Q: The target is a glutaredoxin-like domain from Cellulomonadaceae: MTENAARVVLYGRDGCHLCEVARDVVADVCARTDTRWVETDVDTDPALADEHGEFVPVVTVDGVRRAVYTVDPVRLEKALRRGQPGGTDDRRGVTQ

The starting design is a 73-residue minibinder: GGPPAFYLLKIIDLKGKEIEVDVLVAESELHERMNKVAHMVLRDHGISPDDLKSIDVIRLDKDNEPVDFEFNP

Predicted complex (target, then binder):
Amino acid sequence: MTENAARVVLYGRDGCHLCEVARDVVADVCARTDTRWVETDVDTDPALADEHGEFVPVVTVDGVRRAVYTVDPVRLEKALRRGQPGGTDDRRGVTQ
Amino acid sequence: GGPPAFYLLKIIDLKGKEIEVDVLVAESELHERMNKVAHMVLRDHGISPDDLKSIDVIRLDKDNEPVDFEFNP
């Protein structure tokens, strides 16, 4: 019943060298942060091709486009650690 | 021309929402491609010109640190 949606989506296309580079980065960072991710081929859906195709590879984190044509591993990891939905490990309001 | 460089596109709306997007682009294509990316990001978030506080383009070095750079359309 509970669906664990991927936090990171890589929008890519077959035969795209920059997409292959981005995939390696996303796979590595997500493995190190225990983050679920998926890759979507924009050519499987005309709406995706129209929306993202000019900009592939595109990386989204929690539905927000964070990277276009590339993805920086340091900034991606930072976004994943900062933008956790539903809570933060630093929410300790009693000590301020 | 020239080798591609890394940039950070930073958009802040009047509600204080901050959007950062990594962009790789050759300096010779920077103006055209960054404007396309900026319009895409504004469209993604429904940010009209009346809701926009700032758009900044920050050039990054190999260590992901900002370098002195001025982006002018």

Where do they meet?

A: Binder strand 2 pairs with a target strand through backbone hydrogen bonds from D22 to the target's R66 and V68. Binder helix 1 covers the target's F55, V68 and Y69. Around them lie charged target residues, including E51, E54, R65, D72 and R75. Every structure and binding outcome here comes from computation, not experiment.

Q: Binder L24, in strand 2, rests against target Y69 and T70. Binder D44, in helix 1, forms a salt bridge with target R65, near E51. How would you categorise L24P with D44S?

A: Affinity-reducing, by prediction. No reliable bound arrangement emerges. Proline may disturb the strand pairing, and serine removes a charge, but their effects can't be separated. The starting design remains the running best.

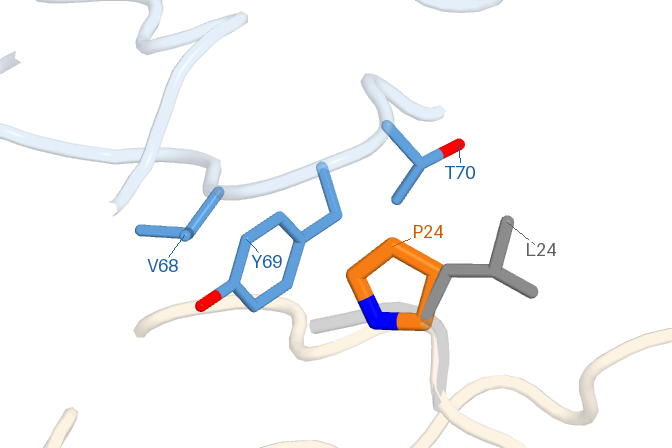
L24P is overlaid on the earlier pose, with the old side chain gray, the new one orange, and target V68, Y69 and T70 blue. These views use one predicted model apiece and draw its polar contacts as dashes; the text follows the consensus of the predictions, so the two can differ.

Q: D44Q alone replaces that acidic partner of target R65 with an amide. Is binding up, down, or flat?

A: Down, in the prediction, and the binder's placement is uncertain. Glutamine can hydrogen-bond but cannot form a salt bridge, which suggests the charge matters.

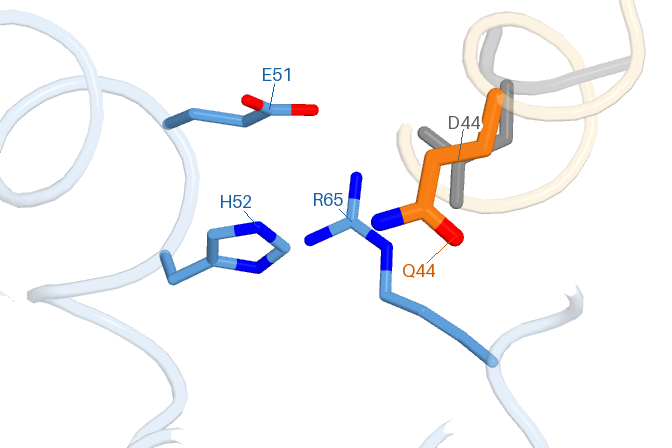
D44Q is overlaid on the earlier pose beside target E51, H52 and R65.

Q: Binder M40, in helix 1, lies against target F55 and R65. Does M40E gain or lose affinity compared with the running best?

A: It loses predicted affinity and has no dependable pose. Despite the nearby arginine, a carboxylate is probably costly to bury against the phenylalanine ring.

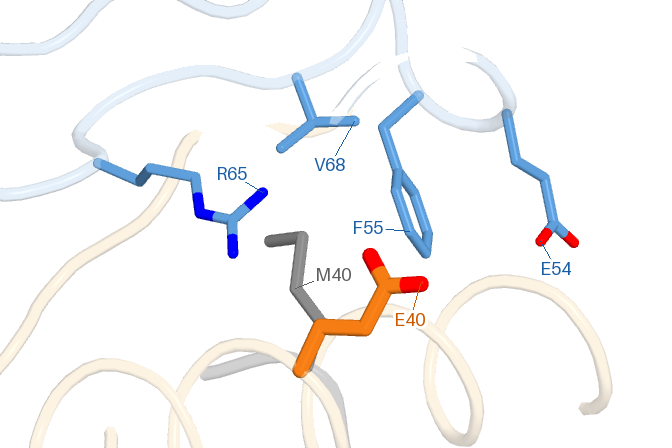
M40E is overlaid on the earlier pose among target E54, F55, R65 and V68.

Q: Binder L8, in strand 1, touches target R75, and R33, in helix 1, hydrogen-bonds to target Y69. What's the outcome of L8N with R33K?

A: A predicted improvement, so both carry forward. N8 only grazes target R75, while K33 lies against Y69. Binder F6 gains contact with target D72, and binder N64 loses its hydrogen bond to R75. These contacts don't clearly explain the gain, and neither mutation can be credited alone.

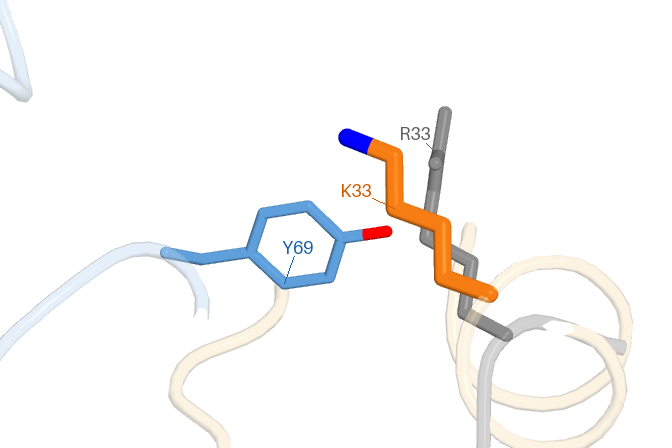
R33K is shown beside target Y69.

Q: Binder L24 now makes a backbone hydrogen bond with target V68 and touches T70, while binder M40 contacts target F55, R65 and V68. Is L24G with M40V harmful or helpful?

A: Very helpful, by prediction, and this becomes the running best. G24 keeps the backbone bond but leaves T70, and V40 keeps F55 and R65 but leaves V68. Smaller residues may let strand and helix settle more comfortably, though either mutation could be responsible.

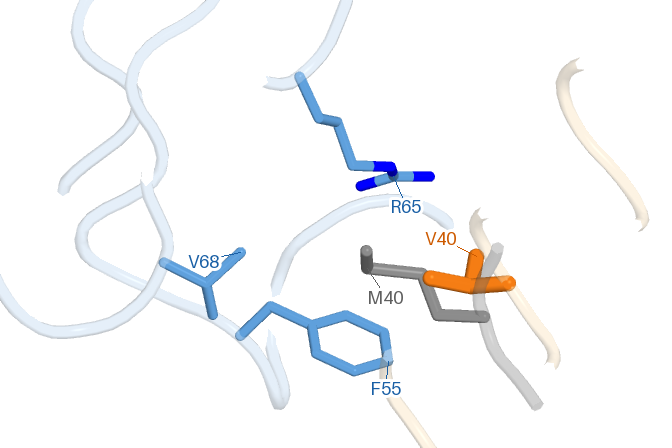
M40V is shown with target F55, R65 and V68.

Q: Binder V23, in strand 2, sits against target Y69. How would V23Q change the interaction?

A: It is expected to weaken it greatly, leaving no convincing complex. Valine favors strands and offers the ring a compact nonpolar surface, and the longer, polar glutamine probably serves both purposes less well.

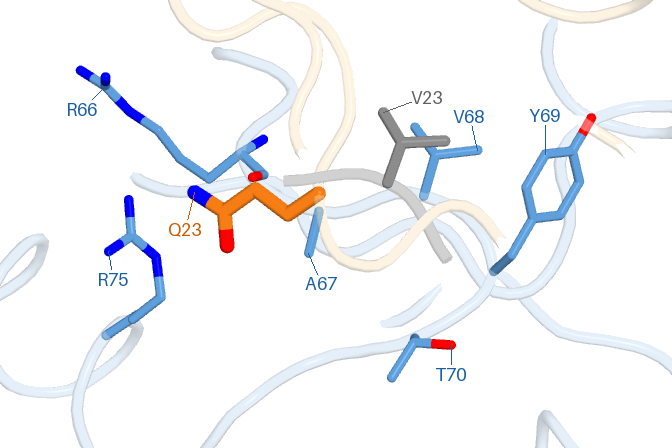
V23Q is overlaid on the earlier pose near target R66 through T70 and R75.

Q: Binder D44 still pairs with target R65. Is D44P affinity-enhancing, affinity-reducing, or affinity-neutral?

A: Strongly affinity-reducing, as modelled, with no trustworthy placement. Proline removes the charge and lacks a backbone amide hydrogen, so it may also distort the helix.

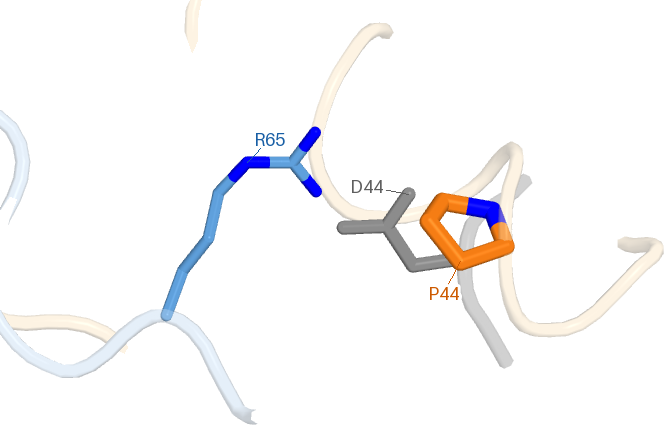
D44P is shown beside target R65.

Q: Binder G24 meets target V68 through backbone hydrogen bonding. Up, down, or flat after G24Y?

A: Predicted binding is sharply down. Y24 retains the backbone bond and adds contact with target T70, as leucine had. More contact isn't necessarily better, and a bulky side chain here may hinder the fit between the strands.

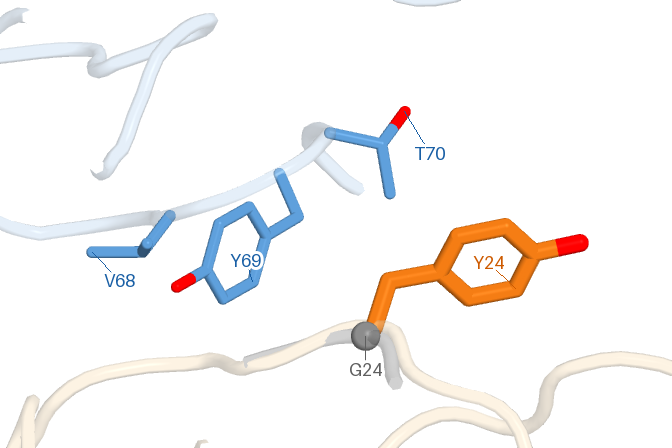
G24Y is shown with target V68, Y69 and T70.

Q: Binder D22, in strand 2, bonds to the backbone of target R66 and V68 and forms a salt bridge with R75. Does D22E gain or lose affinity?

A: It loses a great deal of predicted affinity. E22 keeps the backbone bonds and touches R75, but loses the salt bridge and approaches the negative target D72. Binder N64 parts from D72 and R75, and binder V40 from R65, although binder F6 reaches target V71. The extra methylene seems to misplace the charge.

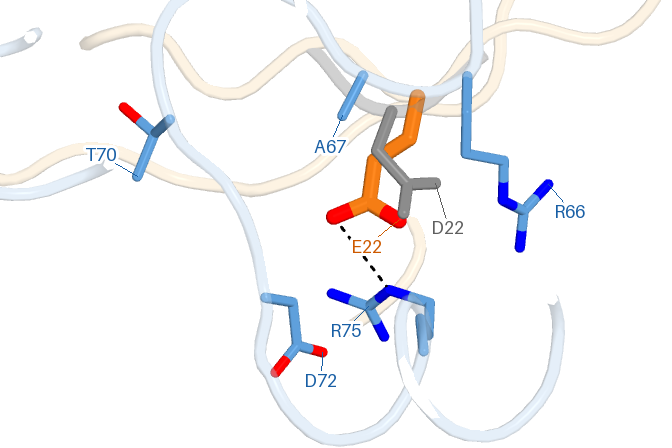
D22E is shown among target R66, A67, T70, D72 and R75.

Q: Binder K33 lies along target Y69. What's the binding outcome of K33E?

A: A large predicted reduction. Yet E33 still touches Y69 and adds a hydrogen bond to it, and binder F6 gains target V71. The contacts don't account for the loss, though the charge reversal may.

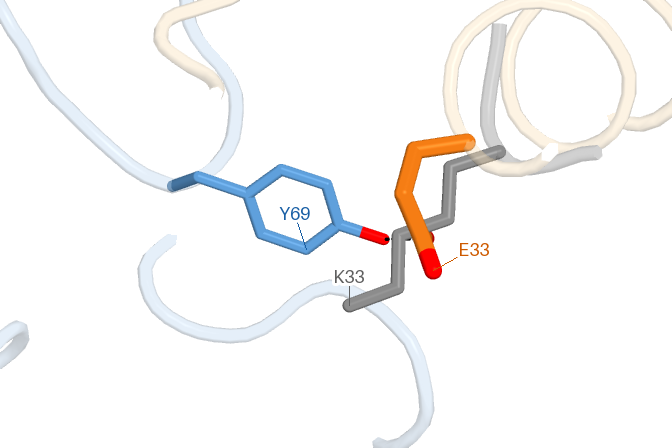
K33E is shown next to target Y69.

Q: In the running best, binder E20 in strand 2 has a salt bridge with target R75. Is E20L harmful or helpful?

A: Harmful, according to the prediction. L20 merely brushes target R65 and R66. Binder F6 reaches target V71, and binder G24 adds a backbone hydrogen bond with T70, but these apparently don't repay the lost salt bridge.

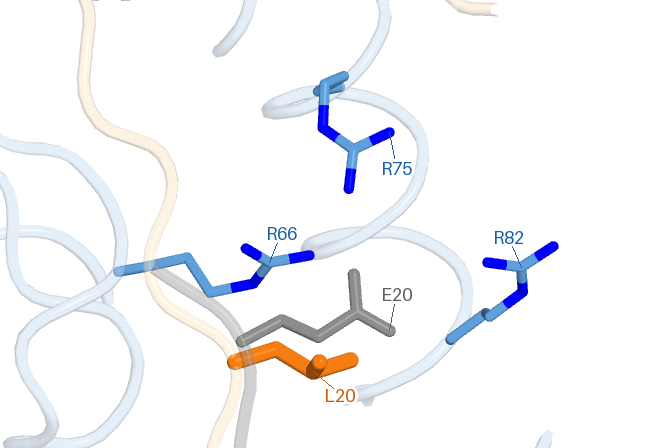
E20L is shown with target R66, R75 and R82.

Q: Binder V37, in helix 1, nestles against target F55 and V68, and binder L60, in strand 3, touches target R75. How would V37E with L60M change the interaction?

A: It would weaken it greatly, the prediction says, and no clear binding mode remains. Placing a charge against the hydrophobic patch is the likelier cause, but the variant doesn't isolate it.

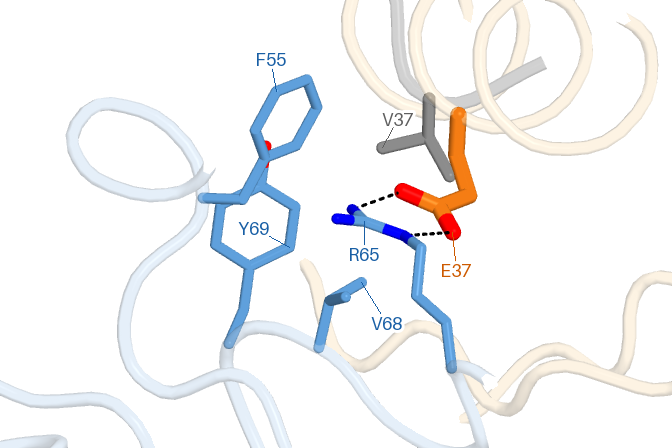
V37E is shown among target F55, R65, V68 and Y69.

Q: With binder E20 paired to target R75 and binder K33 against target Y69, how would you categorise E20D with K33Y?

A: Markedly affinity-reducing, as computed. D20 forms its salt bridge with target R66 instead, while Y33 stays against Y69. Leaving R75, losing the lysine's charge, or both could be responsible.

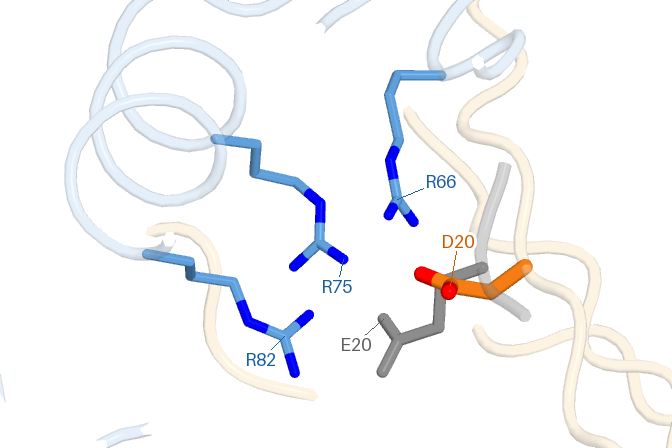
E20D is shown near target R66, R75 and R82.

Q: Binder V25, in strand 2, has no consistent target contact, and binder L60 leans on target R75. Up, down, or flat after V25S with L60H?

A: Down, as modelled. S25 likewise has no lasting contact. H60 touches target D72 and R75, while binder N64 loses its hold on both. Histidine may displace N64, or serine may destabilize the strand.

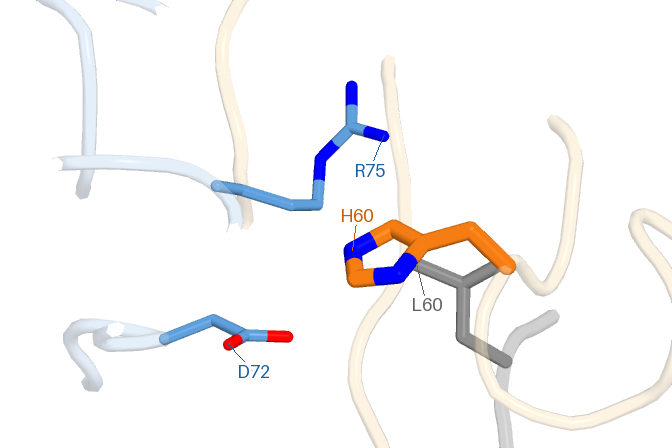
L60H is shown with target D72 and R75.

Q: D44E lengthens the binder's acidic partner for target R65. Does this variant gain or lose affinity?

A: It gains predicted affinity and becomes the running best. E44 keeps the salt bridge and also lies against R65, which binder V21 now touches too. The added reach probably suits this arginine enough to offset the approach to the negative target E51.

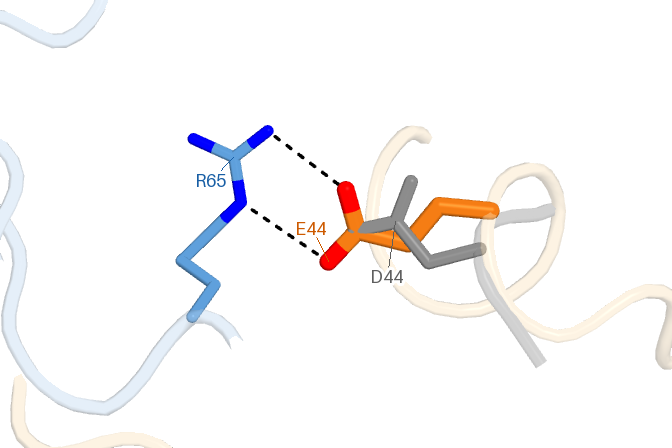
D44E is shown beside target R65.

Q: Binder F6, in strand 1, contacts target T70 and D72, and binder V37 contacts target F55 and V68. What's the outcome of F6L with V37I?

A: A predicted improvement, and both are kept. L6 touches only D72, I37 retains F55 and V68, and binder E44 stops resting on R65 but keeps the salt bridge. Isoleucine may fill the hydrophobic patch better, though F6L could equally contribute.

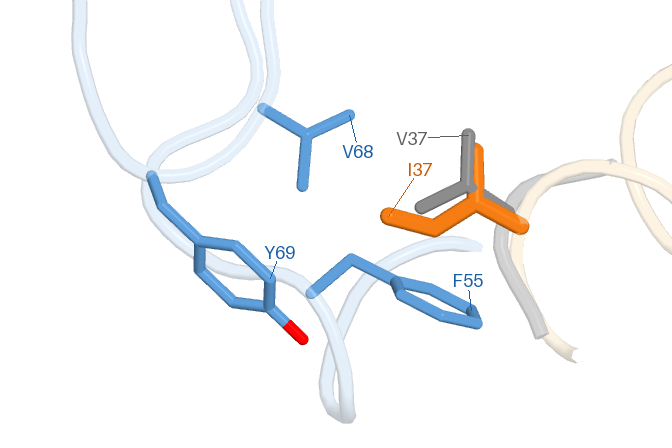
V37I is shown with target F55, V68 and Y69.

Q: Which design is best overall?

A: That last variant, carrying F6L, L8N, L24G, R33K, V37I, M40V and D44E. It is predicted to bind far better than the start, with a confidently modelled interface.

Its sequence is: GGPPALYNLKIIDLKGKEIEVDVGVAESELHEKMNKIAHVVLREHGISPDDLKSIDVIRLDKDNEPVDFEFNP

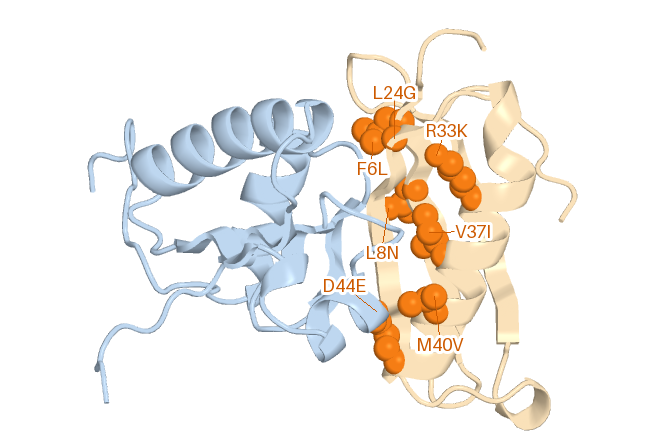
The final complex is shown with the target pale blue, the binder pale orange, and side chains that differ from the start as orange spheres.

Q: So what does this target want from a binder?

A: The predictions favor a strand paired with the backbone of target R66 and V68. Along that binder strand, they favor glutamate at 20 and aspartate at 22 for target R75, valine at 23 against Y69, and glycine over tyrosine at 24.

On the binder's helix, they favor nonpolar side chains at 37 and 40 over target F55, lysine over glutamate at 33 beside Y69, and an acid at 44 for R65. Binder K36 pairs with target E54, and binder L6, L60 and N64 cover the area around target D72 and R75, though no variant isolates their contributions.

They disfavor acids facing the hydrophobic patch, proline in the contacting helix and possibly the strand, and removal of the arginines' acidic partners. Length matters alongside charge: the same aspartate-to-glutamate mutation is predicted to strengthen binding at binder position 44 and greatly weaken it at 22.